# Designing a nanobody against a DUF427 protein

The target is a DUF427 domain-containing protein from Aurantimonadaceae.

Target sequence: MSLPSDLTFKTEAQSEPVIIRRHDAVIAATKAAVLVHAGEVPVYYVPRADVYEEHLVETEAGPAPIGTGRARFWSVTASGGGVEKAVWMLEDPTGDLESLTGHFGFDPDPFNITVG

Starting nanobody, numbered sequentially rather than by an antibody scheme: QVQLQESGGGLVQAGGSLRLSCKASGITIDDYAMTWYRQAPGKERELVALILDEFLIYTVDSVKGRFTISRDNVQNTVYLEMNNLKPEDTAVYYCNARDRSTGENYWGQGTQVTVSS

In silico complex, binder last:
């Protein structure tokens, strides 16, 4: 049995422009990023239209990195070194995560993320 | 057929200024993410500045405050205003246009910038 509060996520619109890079490849450039707080490590989400999908290759779907659902996953292909399953899209986000529909989530570790 | 033509490079003394231009044909630049890259001999190509529109402009830290990217949609041209140039800015500068709907990238042939001490 779990309590609703254990699954609460805080979303926060990022008012500053956000650039996400892998080495020198621009992976995303957006004015509409959403920061999601799921405990200790915040995660950036970017509307699909603002993502440079030519650097992405879709891989096997699996359990979402946050929340309780499933996600589609992408690996990053870049000439300086690829990264497996570092980008995802929640398949059917509900509750606190509903605003993330159509957004790509980014693992914070392998990317250079610049705000402002 | 898409073409990007860079111009405005050259030899300049440290502390000097140059303005690079990237004239596009075969596309309308307002629909594209326009980016300046540079590549010094023996180094990997690196991002310099990106403009999507007047509200999304990004410049890397090493040139922030010295370089300004801008665009003129009437002339279909992107500019890179480079001030207070330093020897480490010496490189071939490339213009890139990325189609936002297809992800297709187009590149110019580059223009050489050489900054003497």
């Amino acid at each position: 049995m779990s309590l609703p509060s254990d699954l609460t996520f805080k979303t926060e619109a990022q008012s500053e422009p956000v650039i996400i890079r892998r080495h020198d490849a621009v992976i995303a450039a957006t004015k509409a990023a959403v920061l999601v707080h799921a405990g200790e490590v915040p995660v950036y989400y970017v509307p699909r239209a603002d993502v440079y999908e030519e650097h992405l290759v879709e891989t096997e779907a699996g359990p979402a990195p946050i929340g309780t659902g499933r996600a589609r996953f992408w690996s990053v292909t870049a000439s300086g070194g690829g990264v497996e399953k570092a980008v995802w899209m929640l398949e059917d986000p509900t509750g606190d995560l509903e605003s993330l529909t159509g957004h790509f989530g980014f693992d914070p570790d392998p990317f250079n993320i610049t705000v402002g | 057929q898409v073409q990007l033509q860079e111009s405005g490079g050259g030899l300049v003394q440290a502390g000097g200024s140059l303005r690079l231009s990237c004239k596009a044909s075969g596309i309308t630049i307002d629909d594209y993410a326009m980016t300046w890259y540079r590549q010094a001999p023996g180094k990997e190509r690196e991002l310099v500045a990106l403009i999507l529109d007047e509200f999304l402009i990004y410049t890397v830290d090493s040139v922030k405050g010295r370089f300004t990217i801008s665009r003129d949609n009437v002339q279909n041209t992107v500019y890179l205003e480079m001030n207070n140039l330093k020897p480490e800015d010496t490189a071939v500068y490339y213009c890139n246009a990325r189609d936002r709907s297809t992800g297709e990238n187009y590149w110019g042939q580059g223009t050489q910038v050489t900054v003497s001490s």

All structures and binding effects described here are computed predictions, not laboratory measurements.

## The CDR2 and CDR3 contact patches

What does F55D+L56G do in CDR2? The binder's Phe55 only grazes target Pro17 and Lys31, while its Leu56 rests against target Ala29, Thr30 and Lys31.

Predicted affinity is far higher, and this variant becomes the parent sequence. The nanobody shifts, bringing its Leu52 onto target Thr30 and Lys31. Binder Asp55 meets target Pro17, near the like-charged Glu16. Binder Tyr58 gains a hydrogen bond to target Asp24, while binder Asn105 loses one to target Glu54. Removing bulk may let the loop settle better, though neither mutation is tested alone.

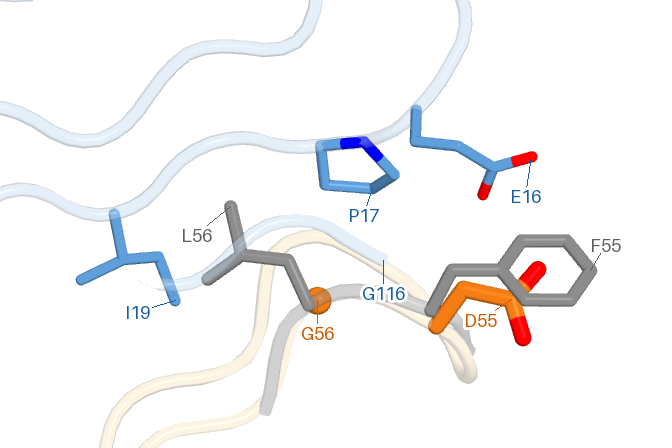
F55D+L56G near target Glu16, Pro17 and Ile19, with the old binder overlaid on the new pose (old side chains gray, new orange, target residues blue). The close-ups each come from a single predicted structure, whose polar contacts are dashed; only those that persist from model to model count as bonds in the text.

How does R98K fare in CDR3? Binder Arg98 hydrogen-bonds to the backbone of target Val51, lies against target Tyr52 and forms a salt bridge with target Glu54.

The variant scores above the parent sequence and replaces it. Lys98 keeps the first two interactions and trades the bridge for packing against target Asp50. Binder Leu50 now reaches target Tyr52, while binder Tyr58 releases target Asp24. The slimmer lysine may simply fit better.

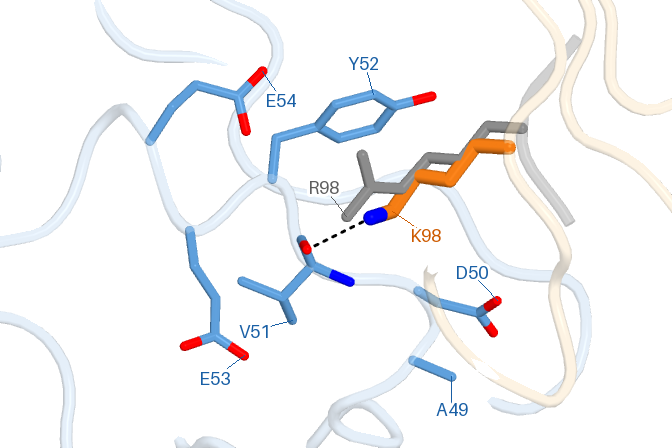
R98K beside target Asp50, Val51, Tyr52 and Glu54.

What happens with L50K? In CDR2, binder Leu50 sits against target Ala29 and Tyr52.

The mutation is predicted to be severely damaging and is discarded. No reliable binding arrangement emerges, probably because burying a charge against this largely nonpolar patch costs lysine its favorable interactions with water.

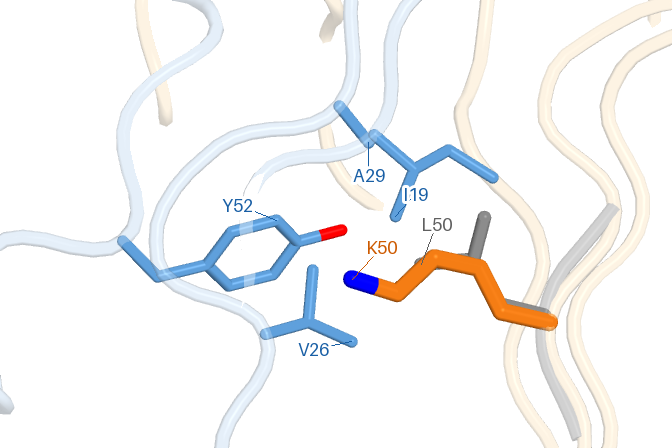
L50K overlaid on the parent's pose, near target Ile19, Val26, Ala29 and Tyr52.

What about two aromatic rings, L50Y+K98F? Binder Leu50 contacts target Ala29 and Tyr52, and binder Lys98 engages target Asp50, Tyr52 and the Val51 backbone.

This pair underperforms badly in silico, leaving the parent sequence in place. The complex cannot be modelled with confidence. The rings may crowd target Tyr52, and phenylalanine's side chain cannot donate a hydrogen bond as lysine's does.

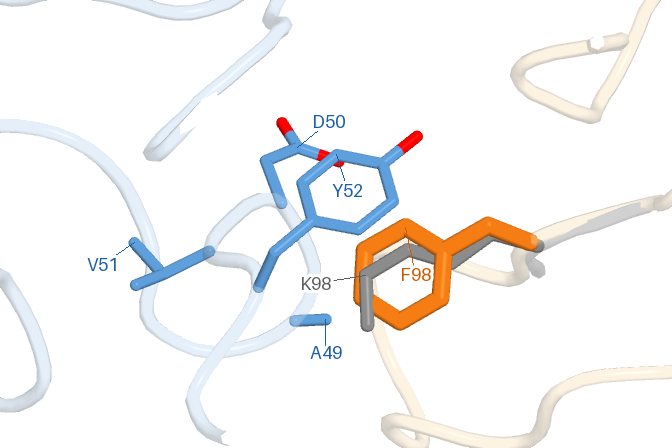
K98F overlaid on the parent's pose, near target Asp50, Val51 and Tyr52.

How does D53E+G103M compare? In the binder's CDR2, Asp53 forms a salt bridge with target Lys31, and in its CDR3, Gly103 brushes target Ala49.

It scores far below the parent sequence and is dropped. With no dependable structure, the cause is uncertain. Glutamate keeps the charge but adds length, while methionine adds bulk and restricts a flexible backbone, so either could disturb its loop.

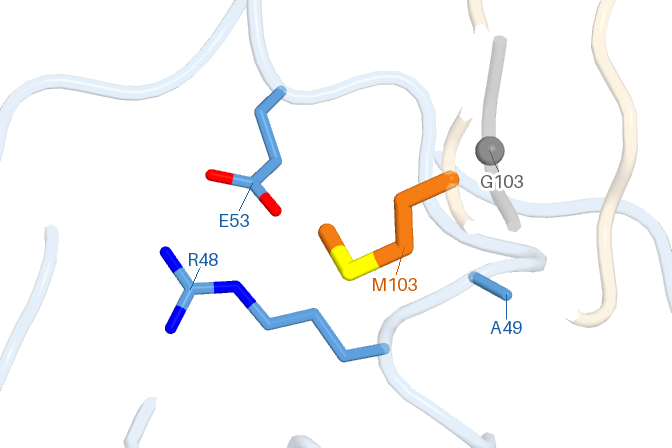
G103M beside target Arg48, Ala49 and Glu53.

## CDR2 and its neighboring loops

What follows from L52Q+D53Y? Binder Leu52 lies across target Ala29, Thr30 and Lys31, and binder Asp53 pairs with that lysine's charge.

Predicted affinity is much lower, so neither mutation is kept. The nanobody finds no convincing placement. A polar glutamine may be a poor substitute for leucine's hydrophobic packing, although the bulky tyrosine could also contribute.

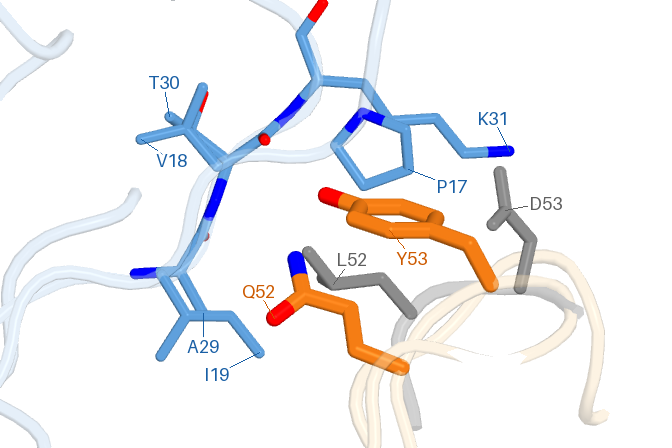
L52Q+D53Y beside target Ala29, Thr30 and Lys31.

What is the effect of G56T+I57H? Binder Gly56 lightly touches target Pro17 and Ile19, and binder Ile57 just reaches the same Ile19.

The pair underperforms the parent sequence in silico and is set aside. Thr56 presses against target Pro17 and Ile19, while His57 stays peripheral. The binder's Asp53 and Asp55 lose their contacts with target Lys31 and Pro17. Target Asp24 gains a hydrogen bond from binder Tyr58 and contact with binder Val60, but also a like-charged neighbor in binder Asp61. A side chain at position 56 may prop the loop out of its preferred seat.

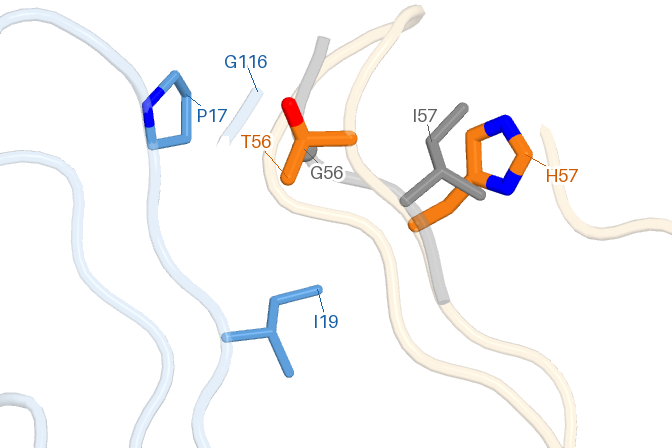
G56T+I57H beside target Pro17 and Ile19.

Where does Y58M+D99N lead? The binder's Tyr58, in CDR2, covers target Ile19, Arg21 and Val26 and hydrogen-bonds to the arginine. Its Asp99, in CDR3, skims target Ala49.

The combination is predicted to be strongly damaging, and the parent sequence stays. Met58 still meets target Ile19 and Arg21 but loses Val26 and the hydrogen bond, and binder Leu50 exchanges target Tyr52 for Ile19. Since Asn99 remains marginal, losing tyrosine's broad ring and hydroxyl is the likelier cause.

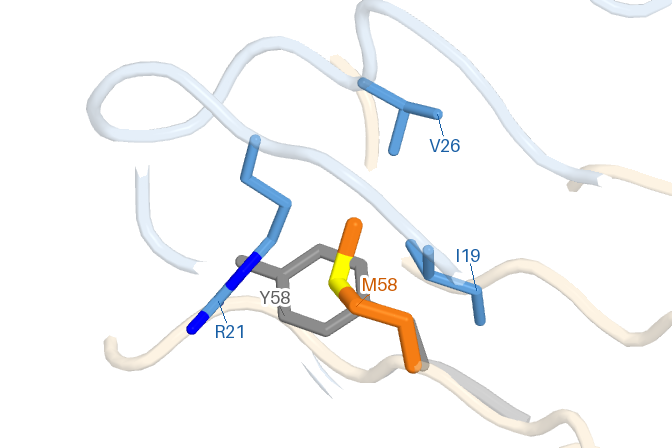
Y58M beside target Ile19, Arg21 and Val26.

## Around target Lys31 and the Ala49–Glu54 stretch

How does D30N+K98Y perform? Binder Asp30, in CDR1, grazes target Lys31. Binder Lys98 rests on target Asp50 and Tyr52 and bonds to the Val51 backbone.

The variant scores far below the parent sequence and is not retained. Asn30 has no stable contact, and Tyr98 keeps target Val51 and Tyr52 but leaves Asp50. The pose shifts, separating binder Leu50 from target Tyr52 and binder Asp55 from target Pro17. New contacts, including a salt bridge from binder Arg100 to target Asp50, do not compensate. As with phenylalanine, a ring at position 98 may fit poorly.

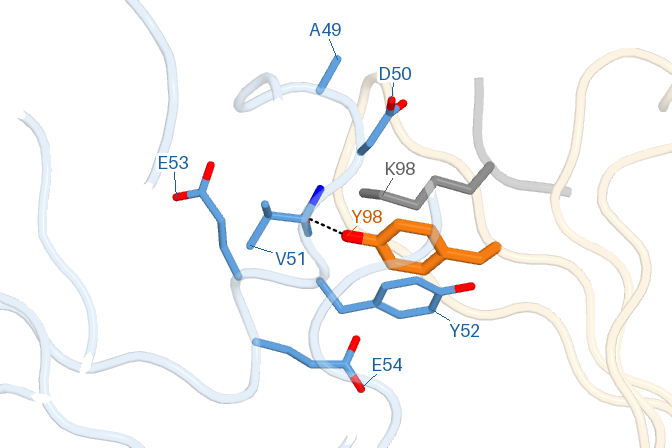
K98Y beside target Asp50, Val51 and Tyr52.

What does I29L+N105Q change? Neither binder residue, Ile29 in CDR1 or Asn105 in CDR3, has a lasting contact with the target in the parent sequence.

This pair is predicted to be advantageous, and both mutations enter the parent sequence. Gln105 lies against target Tyr52 and hydrogen-bonds to Glu54. Binder Asp30 gains a backbone hydrogen bond with target Lys31, and binder Arg100 a salt bridge with target Asp50. Glutamine's extra reach is a plausible explanation, though Leu29, still without steady contact, could help indirectly.

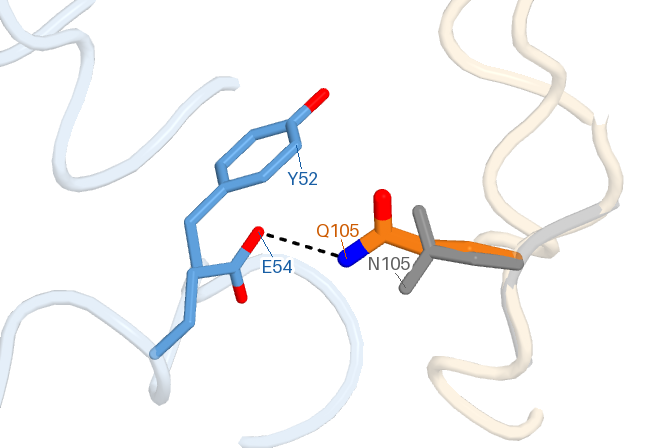
N105Q beside target Tyr52 and Glu54.

What comes of D53N+R100G? Binder Asp53 forms a salt bridge with target Lys31. Binder Arg100 forms one with target Asp50 while also lying against the like-charged Lys31.

Predicted affinity is about the same, and the parent sequence is kept. Both bridges vanish, leaving only faint contacts at these positions. Exposed charge pairs may be worth little here, or relief of the repulsion between arginine and lysine may offset their loss.

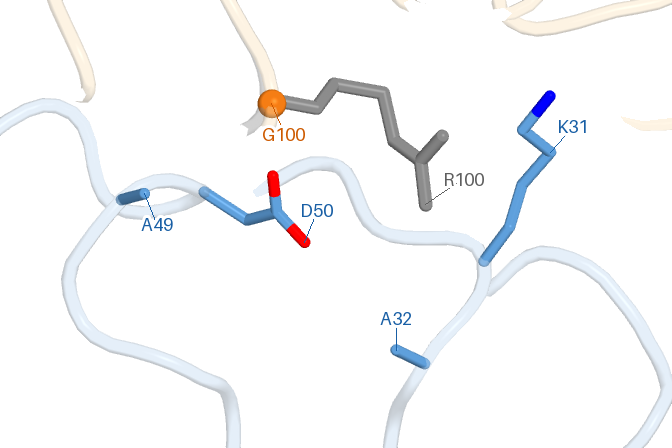
R100G beside target Lys31, Ala49 and Asp50.

How does the design respond to L52N+I57V? The binder's Leu52 spans target Ala29, Thr30 and Lys31, whereas its Ile57 only brushes target Ile19.

It underperforms by a wide margin in silico, and the pair is rejected. No trustworthy pose is found. Shortening a peripheral isoleucine is a mild change, so suspicion falls on replacing leucine with a polar amide.

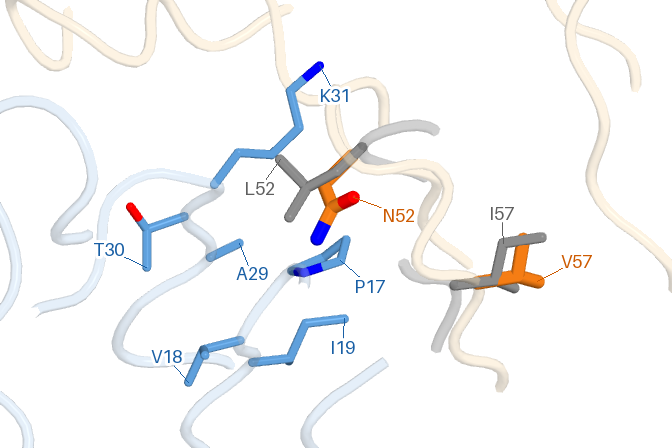
L52N+I57V overlaid on the parent's pose, near target Ile19, Ala29, Thr30 and Lys31.

What does one methyl group do in G103A? Binder Gly103 makes only glancing contact with target Ala49.

The mutation is predicted to be tolerated, with no clear change, and is not carried forward. Ala103 settles against target Ala49, whose backbone gains a hydrogen bond from binder Lys98, while binder Asp53 loses its bridge to target Lys31. These changes may be minor or may cancel out.

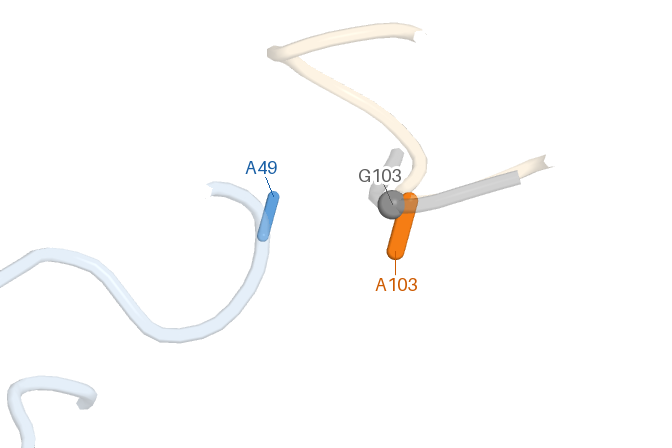
G103A beside target Ala49.

## The CDR2 face over target Pro17 and Ala29

What results from D30N+L52G? Binder Asp30 has a backbone hydrogen bond with target Lys31, and binder Leu52 covers target Ala29 through Lys31.

Predicted affinity falls far below that of the parent sequence, which stands. The binding geometry is left unresolved. Glycine removes the leucine side chain altogether, a likely cause, but D30N also appears in an earlier damaging pair and cannot be cleared.

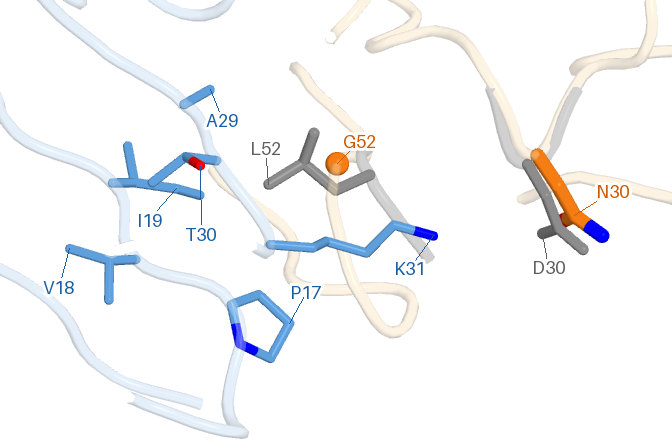
D30N+L52G overlaid on the parent's pose, near target Ala29, Thr30 and Lys31.

How does L50F+R100H turn out? Binder Leu50 touches target Ala29 and Tyr52, while binder Arg100 leans on target Lys31 and forms a salt bridge with target Asp50.

This round's variant scores below the parent sequence and is left behind. Phe50 contacts target Ile19, Val26 and Ala29 but not Tyr52, and His100 hydrogen-bonds to target Asp50. Binder Tyr58 loses target Ile19, and binder Asp53 loses its salt bridge. Because an earlier pair removes Arg100 at no apparent cost, crowding by the phenylalanine seems the better explanation.

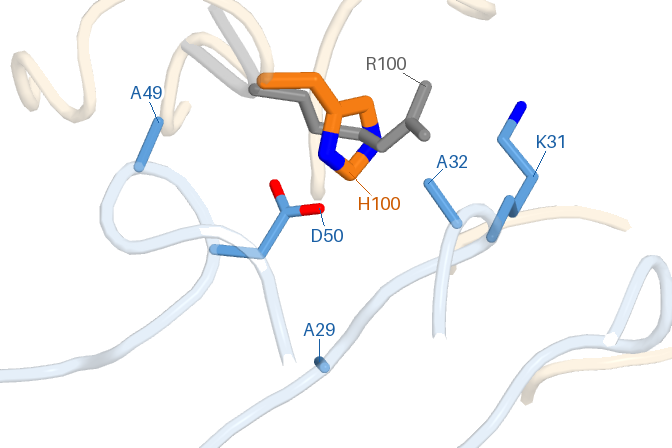
R100H beside target Lys31, Ala49 and Asp50.

What happens with D55Y+I57R? Binder Asp55 rests on target Pro17, close to the like-charged Glu16, and binder Ile57 skims target Ile19.

The variant scores about level with the parent sequence, which is retained. Tyr55 still lies on target Pro17, and Arg57 hardly engages target Ile19. Removing the charge repulsion brings no evident gain, suggesting that both positions are fairly permissive.

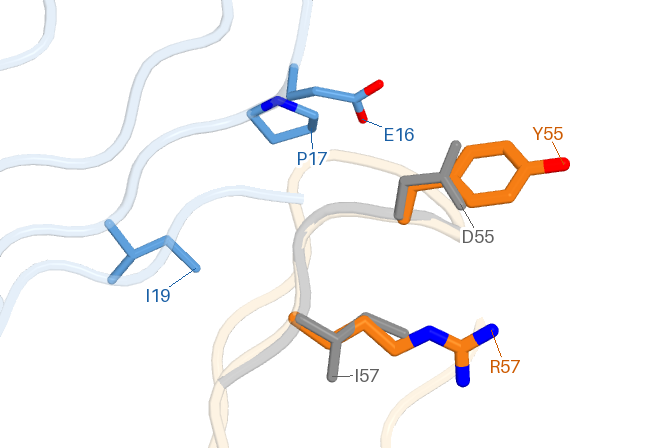
D55Y+I57R beside target Glu16, Pro17 and Ile19.

What is the effect of L52Y+D55K? Binder Leu52 lies along target Ala29, Thr30 and Lys31, and binder Asp55 meets target Pro17 near Glu16.

The pair is predicted to be highly damaging and is not adopted. Tyr52 contacts target Pro17, Ala29 and Lys31 and hydrogen-bonds to the Thr30 backbone, while Lys55 forms a salt bridge with target Glu16. However, target Lys31 loses its hydrogen bond with binder Asp30 and its packing with binder Arg100. The larger ring may displace neighboring loops, but the contacts alone do not explain so large a drop.

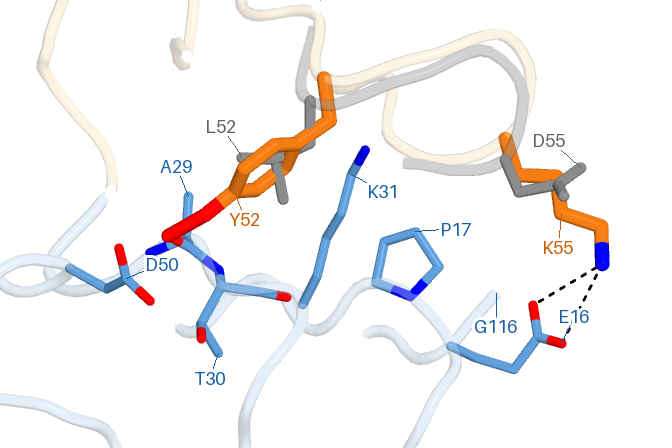
L52Y+D55K beside target Glu16, Pro17, Ala29, Thr30 and Lys31.

## The whole interface

The best design carries I29L+F55D+L56G+R98K+N105Q. Its predicted affinity is far higher than the starting nanobody's, and its interface is modelled with confidence.

Final sequence: QVQLQESGGGLVQAGGSLRLSCKASGITLDDYAMTWYRQAPGKERELVALILDEDGIYTVDSVKGRFTISRDNVQNTVYLEMNNLKPEDTAVYYCNAKDRSTGEQYWGQGTQVTVSS

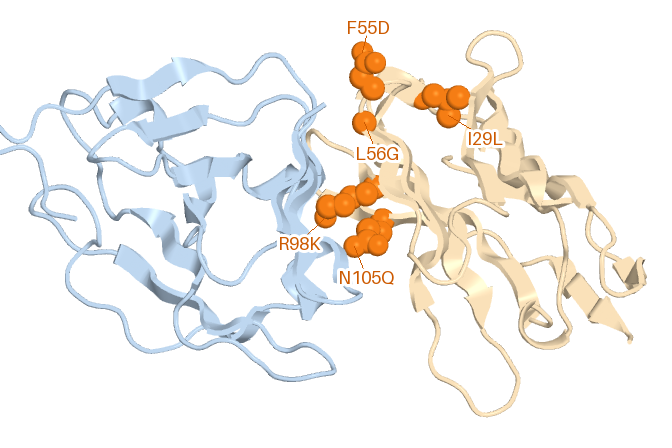
The final complex, with the target pale blue, the binder pale orange and the side chains that differ from the start as orange spheres.

The predictions favor a hydrophobic CDR2 center, with binder Leu50 against target Ala29 and Tyr52, and binder Leu52 across target Ala29 to Lys31. Binder Tyr58 supplies a ring for target Ile19 and Val26 and a hydrogen bond to Arg21, while framework Leu47 also meets target Val26. Binder position 56 appears best left as glycine.

In CDR3, they favor long, flexible side chains with polar tips. Binder Lys98 and Gln105 both lie against target Tyr52 and hydrogen-bond to the target's Val51 backbone and Glu54, respectively. Binder positions 53, 55, 57, 100 and 103 accept some substitutions, and shape seems to matter more than added salt bridges.

Although most mutations come in pairs, the predictions argue against lysine or rings at binder position 50, amides, glycine or tyrosine at 52, methionine at 58, and aromatic residues at 98.